# Side-chain preferences of a minibinder against a PTS EIIB domain

The target is a PTS EIIB type-3 domain-containing protein from Vagococcus salmoninarum.

Target sequence: MKGQNNMNLQSNKREDLEPEPKDIIMIFDSPVNFISDEGLMQTMFLANKMNNLLKKANQNIIVKSYSVNLLEKKAADAKLIYLTPICGYSQTDIELKFPQTPVIVISKKDYGILNAEKLIAESTSLLTT

Starting minibinder, 74 residues: SMSKEELLKKRKKLLIARFANNFFYSDVMDYIESGEGKSEFSKGDIEEHKKIYESNMKVINKKLAEVEKELAKQ

The two are predicted to dock like this:
């Protein structure tokens, strides 16, 4: 039996079998919050909460969080960028570098209470225009 | 199963996460007490932030206890 060799050999055309790639929302945060790779920091809790809600809503959107040190490497792939409050001072510089990408600073309140519902409503409104 | 070296690295990362979460909570509470945050945070917002902090700390402390238990077997 060769399960790897399924009937879809002629369907190696990615267009026919490939689900649409997910839109990527990125949250950039202080490098300090990425020292632990255990996902136990406020930004990772927020991203996880947002992803759980997006999955329940069957949205083809994924939230990824990164240290702001990775912004130049990662940001070109983002459909929308969130900045945590401590990174908010960078908003204008990022908008200049990536003028096609919306950049939103998360308020201290929304970040502190993990207001994923508000962030998702905001981002899905922007991505569906 | 993890080696002793891997467990010690995980313990260190969990301790850093605990410190960072405590610092973040303290910073937000200081902001609220400064007056500017009082107008931004409702009483309900403050309670929600506290509940989130407590829940996150339970997860971190549980993982730390698991790592300490595994280290004790080494």

The site spans two stretches of the target. One presents hydrophobic I35, L40, M41 and F45 among polar and acidic neighbours, and the other runs from basic K108 and K109 to hydrophobic I113 and L114. Binder helices 1 and 3 reach both stretches, while helix 2 and the following loop meet target K109.

Every judgement of binding here comes from a prediction about the interface, so structures and outcomes alike are computed, not measured. Each trial mutates the working design, the best so far, and is compared with it.

## Helix 1 beside target residues 33 to 41

Trial 1 makes A20->S, which is predicted to improve binding. The alanine in helix 1 rests against target M41. Serine keeps that contact and adds a hydrogen bond to target N33, suggesting that a small hydroxyl can reach a polar partner here without disturbing the packing. S20 enters the working design.

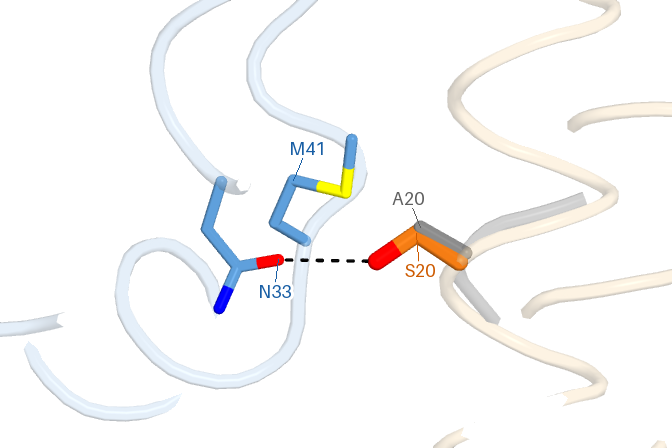
A20->S beside target N33 and M41, with the old side chain in gray, the new one in orange and target residues in blue. Dashes in these pictures mark polar contacts in a single prediction; the description keeps to bonds found in a majority of the models.

In trial 2, K13->I + S20->L + D45->P underperforms severely in silico. The variant has no reliable placement on the target, so only the old contacts offer clues. Binder K13 forms a salt bridge with target D37, binder D45 forms another with target K109, and binder S20 supplies the bond to N33. None of the new side chains can make these interactions, and proline may also distort helix 3. The mutations are discarded without any one being singled out.

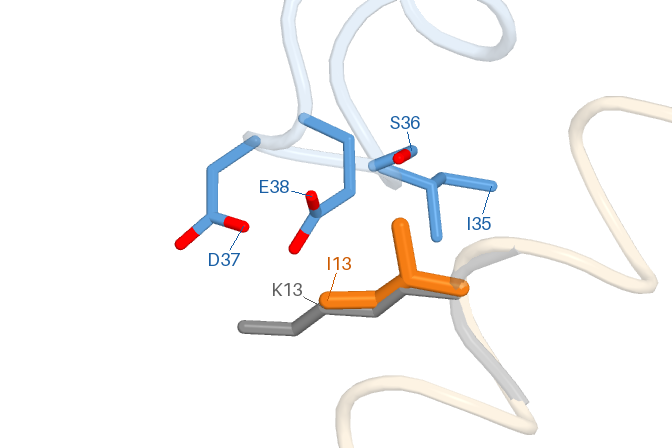
K13->I near target I35, S36, D37 and E38, with the variant laid onto the earlier design's pose.

## Helix 3 and its neighbours across the site

Trial 3 introduces H49->F + I52->V, and the pair outperforms the working design in silico. Phenylalanine gives up the histidine's hydrogen bond to the backbone of target G112 but still lies against that residue. Valine retains the contacts with target I113 and L114, and binder N56 gains a hydrogen bond to target Q42. A nonpolar ring may suit the surface a glycine leaves exposed, or the shorter valine may let the helix settle. Both mutations are carried forward.

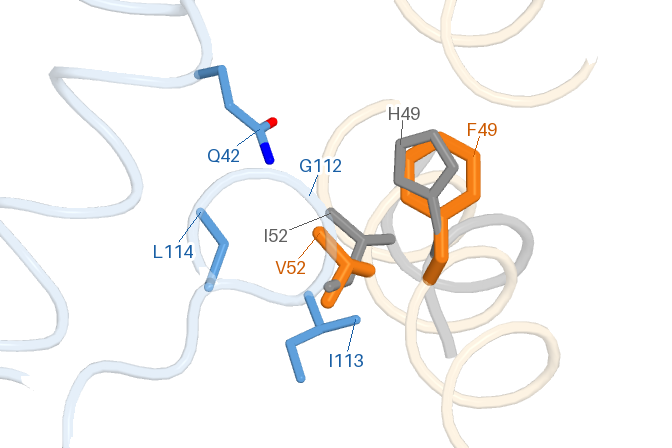
H49->F + I52->V with target Q42, G112, I113 and L114.

The combination in trial 4, N21->Q + V52->I + E66->K, is predicted to impair binding. Binder N21 hydrogen-bonds to the backbone of target L40, whereas the longer glutamine only grazes L40, M41, Q42 and F45. Isoleucine at binder position 52 meets the same partners as valine, and position 66 has no lasting target contact with either charge. The lost bond is a plausible cause, though it is not isolated. The working design stands.

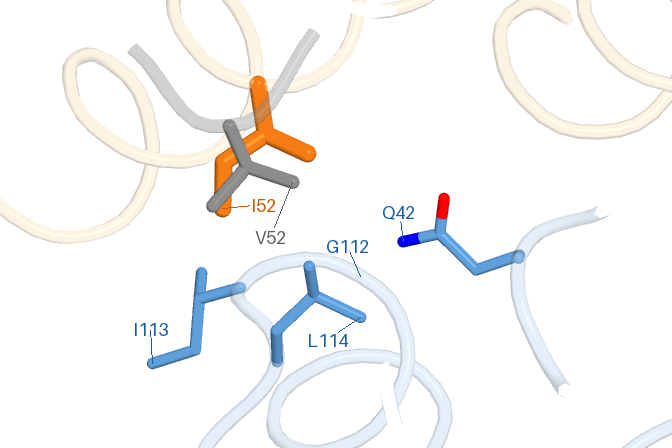
V52->I among target Q42, G112, I113 and L114.

Trial 5 pairs D45->L + V59->Y and is predicted to impair binding sharply. No dependable bound arrangement emerges. Leucine cannot replace the aspartate's salt bridge to target K109, and tyrosine adds bulk where binder V59 only brushes target L40. Either could contribute, and neither is kept.

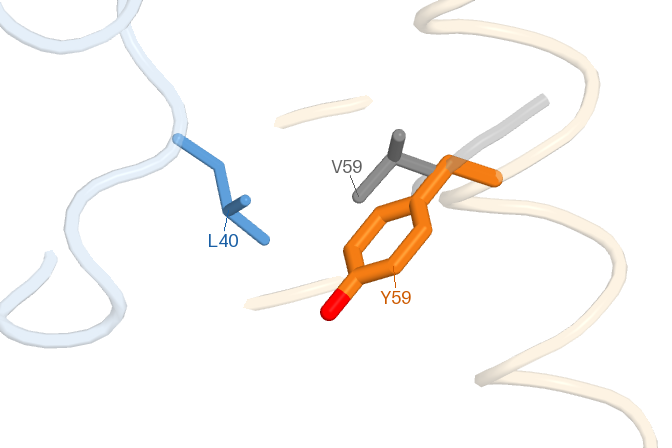
V59->Y beside target L40, with the variant superimposed on the earlier design's pose.

With D30->N + V59->Y, trial 6 underperforms in silico. Binder position 30 has no steady partner before or after, and the tyrosine merely skims target E38. Binder K13, L14 and A17 gain packing against target I35, but K13 loses its salt bridge to target D37 and S20 leaves target M41. The new packing apparently fails to repay these losses, and the variant is set aside.

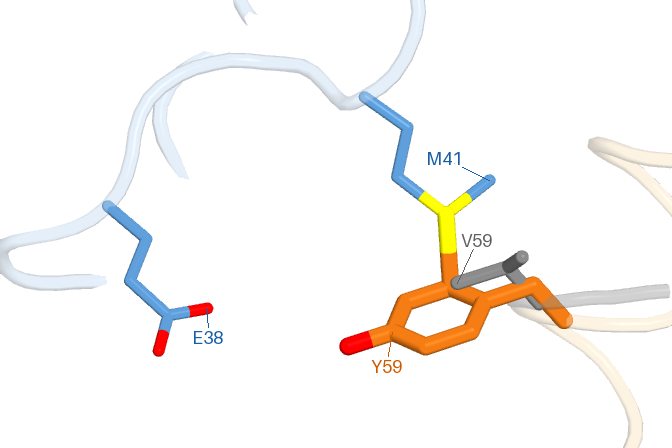
V59->Y near target E38 and M41, with the old binder laid onto the new pose.

Trial 7, K10->N + D45->E + K63->E, underperforms by a wide margin in silico. Its position on the target is uncertain. In the working design, binder K10 lies against target E38 and binder K63 against target L40, so replacing both removes positive charge near an acidic stretch. Glutamate preserves the charge at position 45, but its extra length may suit target K109 poorly. These explanations cannot be separated, and all three mutations are dropped.

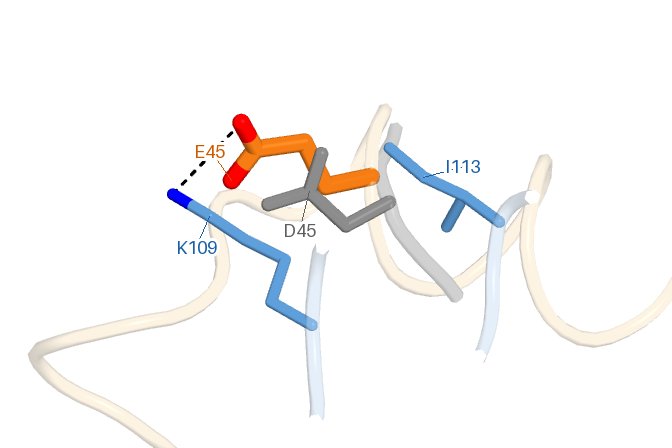
D45->E with target K109 and I113.

For K10->R + D45->Q + N56->F, trial 8 predicts greatly impaired binding. Again the complex cannot be modelled with confidence. Arginine keeps the positive charge near target E38, but glutamine removes the charge that pairs with target K109. Phenylalanine cannot make binder N56's hydrogen bond to target Q42 and might crowd target F45. The working design is unchanged.

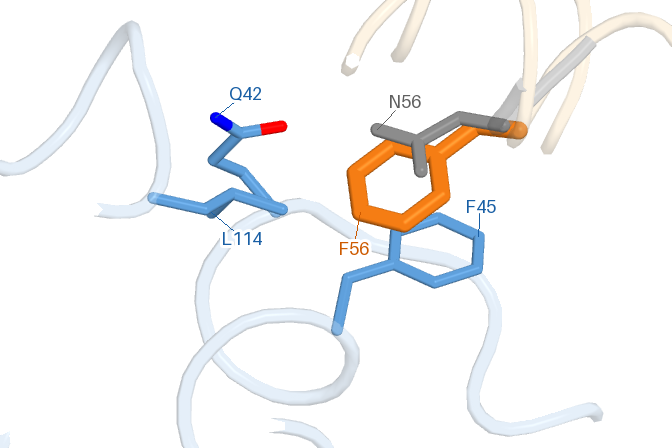
N56->F near target Q42, F45 and L114, with the variant placed on the earlier design's pose.

Trial 9 tests V59->Y alone, and it underperforms in silico. Tyrosine now packs against target L40, but binder K63 loses its own contact there, so the ring seems to trade one interaction for another. Valine stays. Because this setback is milder than that of trial 5, D45->L accounts for the additional damage there, supporting a role for the salt bridge to target K109.

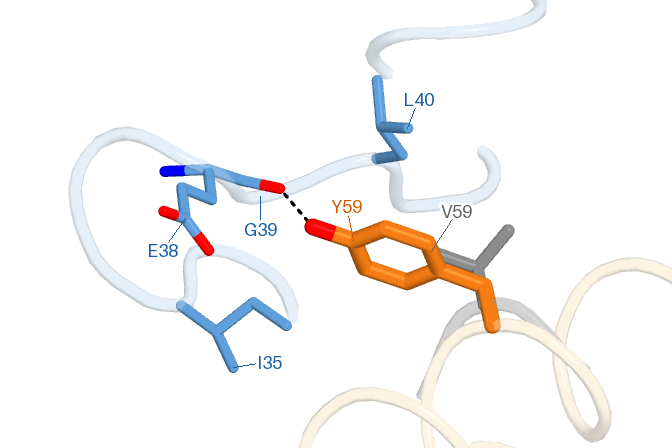
V59->Y with target I35, E38, G39 and L40, the old binder overlaid on the new pose.

Trial 10 combines S55->M + N56->T + V59->Y and is predicted to improve binding. Methionine reaches target F45, where serine had no stable contact. Threonine loses the asparagine's hydrogen bond to target Q42 but packs against M41 and F45, while tyrosine covers target L40, M44 and F45. The binder also shifts: its K10, K13 and L14 meet target I35, and it gives up the K10 contact with target E38 and the K13 salt bridge to target D37.

All three mutations are retained. The tyrosine that was unfavourable alone now belongs to a favourable set, probably because its new neighbours and the shifted pose let it join a continuous hydrophobic patch.

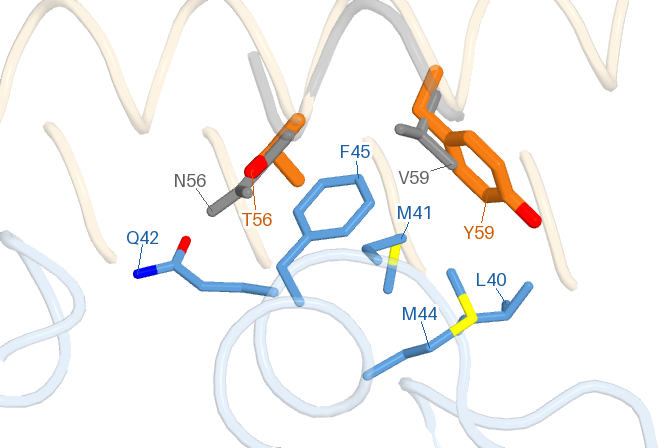
N56->T + V59->Y against target L40, M41, Q42, M44 and F45, with the old binder laid onto the new pose.

## Around target Q42 and K108

In trial 11, F24->R + E40->D + T56->A is predicted to impair binding substantially. Binder F24 lies against target K108, Y111 and G112. Arginine keeps only Y111 of these, although it adds a hydrogen bond to target Q42, and its charge may be unwelcome near K108. Alanine largely gives up the threonine's packing on target M41 and F45, while binder position 40 preserves its backbone hydrogen bond to target K109. Lost nonpolar packing is a likely explanation, and the variant is rejected.

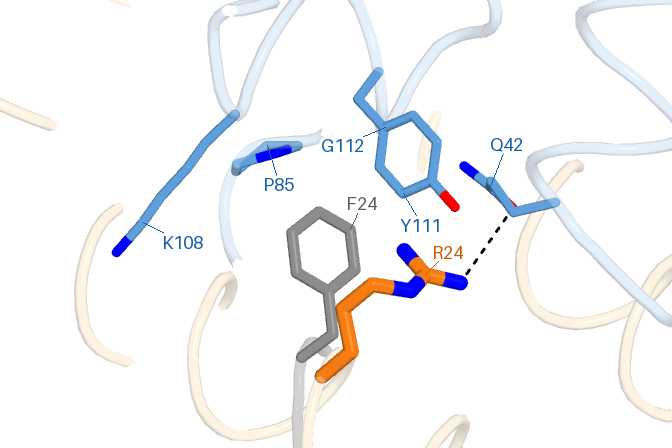
F24->R among target Q42, P85, K108, Y111 and G112.

Trial 12 makes Y53->H and leaves predicted binding essentially unchanged. The tyrosine has no persistent target contact and histidine only just reaches target Q42, consistent with a position at the margin of the interface. The working design keeps Y53.

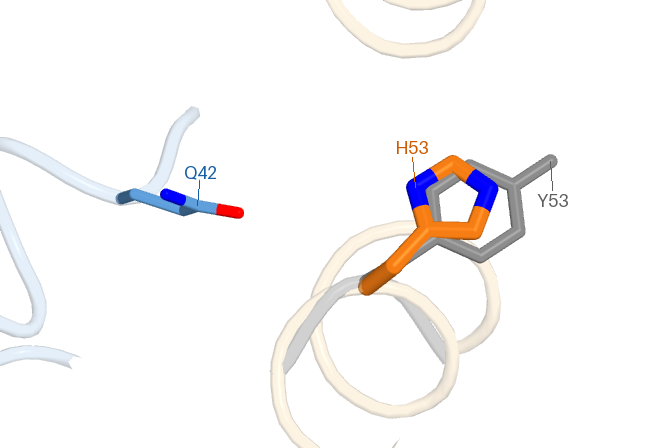
Y53->H beside target Q42.

The variant of trial 13, F24->Q + E48->L + Y59->V, underperforms heavily in silico. It finds no convincing pose. The mutations remove the ring that meets target K108, Y111 and G112 and the ring that covers target L40, M44 and F45, and they alter the side chain lying on target I113. Losing aromatic packing on both stretches could explain the result, although E48->L may contribute. None is adopted.

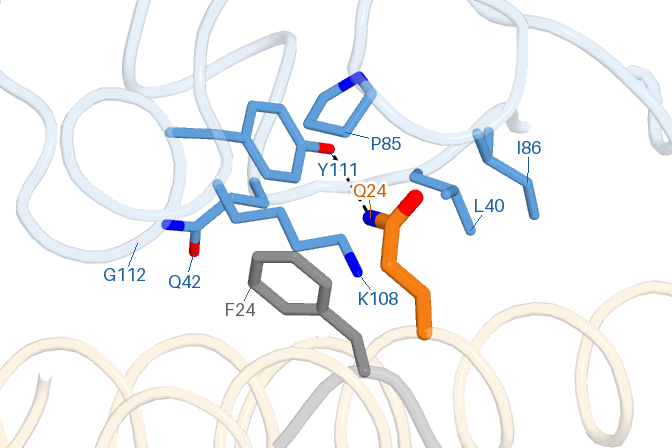
F24->Q with nearby target residues, including Q42, K108, Y111 and G112.

Trial 14 brings N21->Q + Y53->H + E70->A, which outperforms the working design in silico. By this stage binder N21 no longer bonds to target L40 and only grazes target Q42. Glutamine, one methylene longer, hydrogen-bonds to Q42. Binder positions 53 and 70 have no steady target contact, and Y53->H alone was neutral, so Q21 is the likeliest contributor, though it is not isolated. The contrast with trial 4 suggests that the useful amide length depends on which partner the pose puts within reach. All three mutations are carried forward.

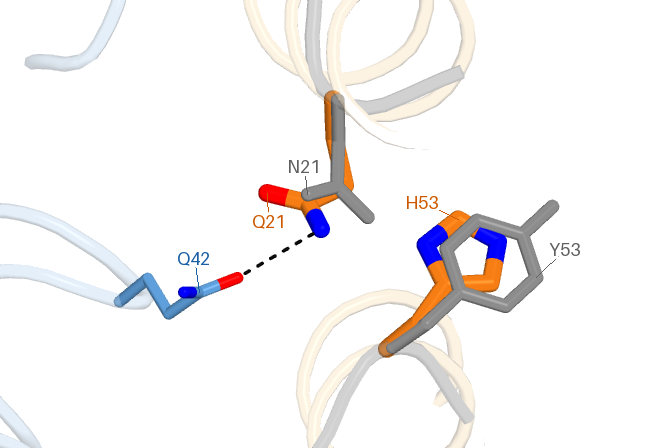
N21->Q + Y53->H with target Q42.

Trial 15 applies D27->S + V28->E + K63->R and is predicted to impair binding. Serine loses the aspartate's salt bridge to target K108. Glutamate at the next position lies against K108, as valine does, without restoring the bridge, and arginine makes only glancing contact with target E38 and L40. Binder L14 gains target L40 while binder Y59 loses target M41. The exact placement of the acid seems to matter, and the mutations are not kept.

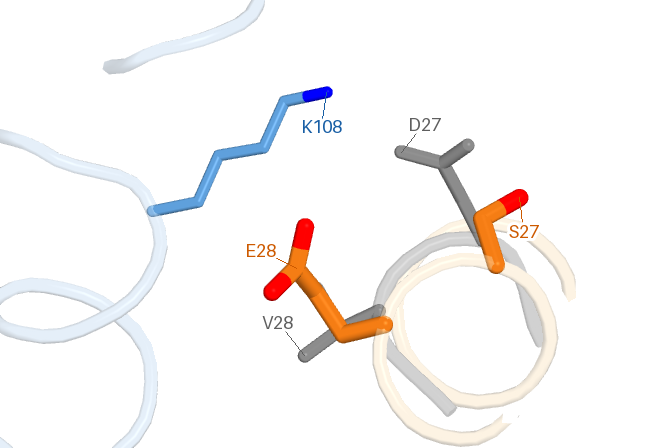
D27->S + V28->E beside target K108.

In trial 16, A17->F + F41->Q + V52->Y underperforms drastically in silico. No trustworthy placement is found. Binder A17 sits close to target V32 and M41, and binder V52 fits against target Q42, I113 and L114, so large rings may overfill either space. Glutamine also replaces the loop phenylalanine that rests on target K109. The cause remains unresolved, and the working design stands.

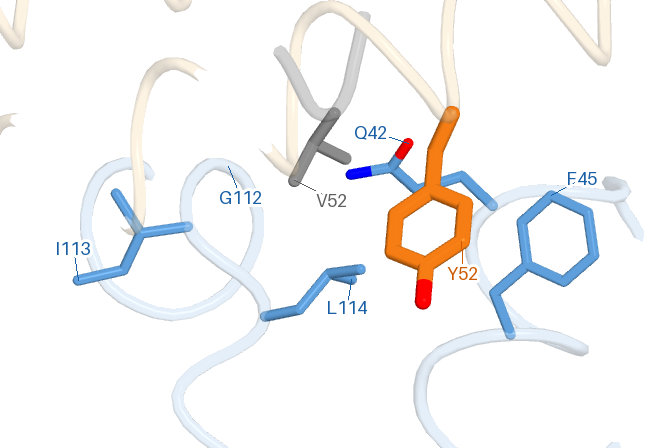
V52->Y near target Q42, F45, G112, I113 and L114, with the variant laid onto the earlier design's pose.

## The interface as a whole

The best design is that of trial 14, carrying A20->S + N21->Q + H49->F + I52->V + Y53->H + S55->M + N56->T + V59->Y + E70->A. It far outperforms the starting design in silico, and its interface is predicted with confidence.

Final sequence: SMSKEELLKKRKKLLIARFSQNFFYSDVMDYIESGEGKSEFSKGDIEEFKKVHEMTMKYINKKLAEVEKALAKQ

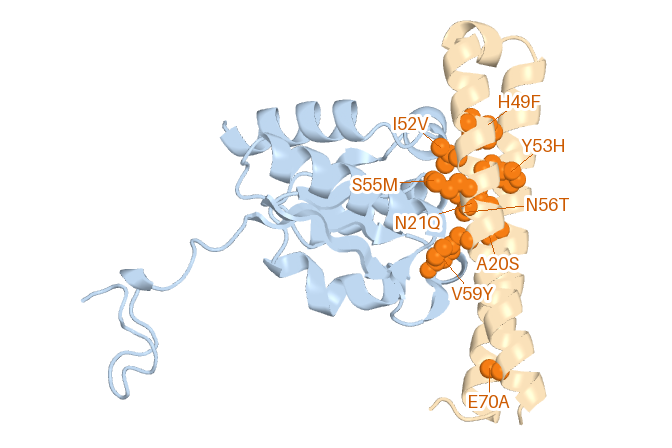
The whole final complex, with the target in pale blue, the binder in pale orange and side chains that differ from the start as orange spheres.

The predictions favour a binder that covers both stretches of the target with nonpolar side chains. Binder M55, T56 and Y59 work as a group over target M41, M44 and F45, supported by binder I60. On the other stretch, aromatic F24 and F49 meet the surface around target G112, compact V52 lies against target I113 and L114, and F41 rests on target K109. The favoured polar contacts are closely matched in reach: a small hydroxyl at position 20 for target N33, glutamine at 21 for target Q42 in the final pose, and aspartates at 27 and 45 for target K108 and K109.

The predictions disfavour replacing either aspartate, making F24 or F41 polar, and placing large rings at 17, 52 or 56, although most of this evidence comes from combined mutations. They also disfavour introducing tyrosine at 59 by itself, since it appears in an improvement only when accompanied by methionine at 55 and threonine at 56.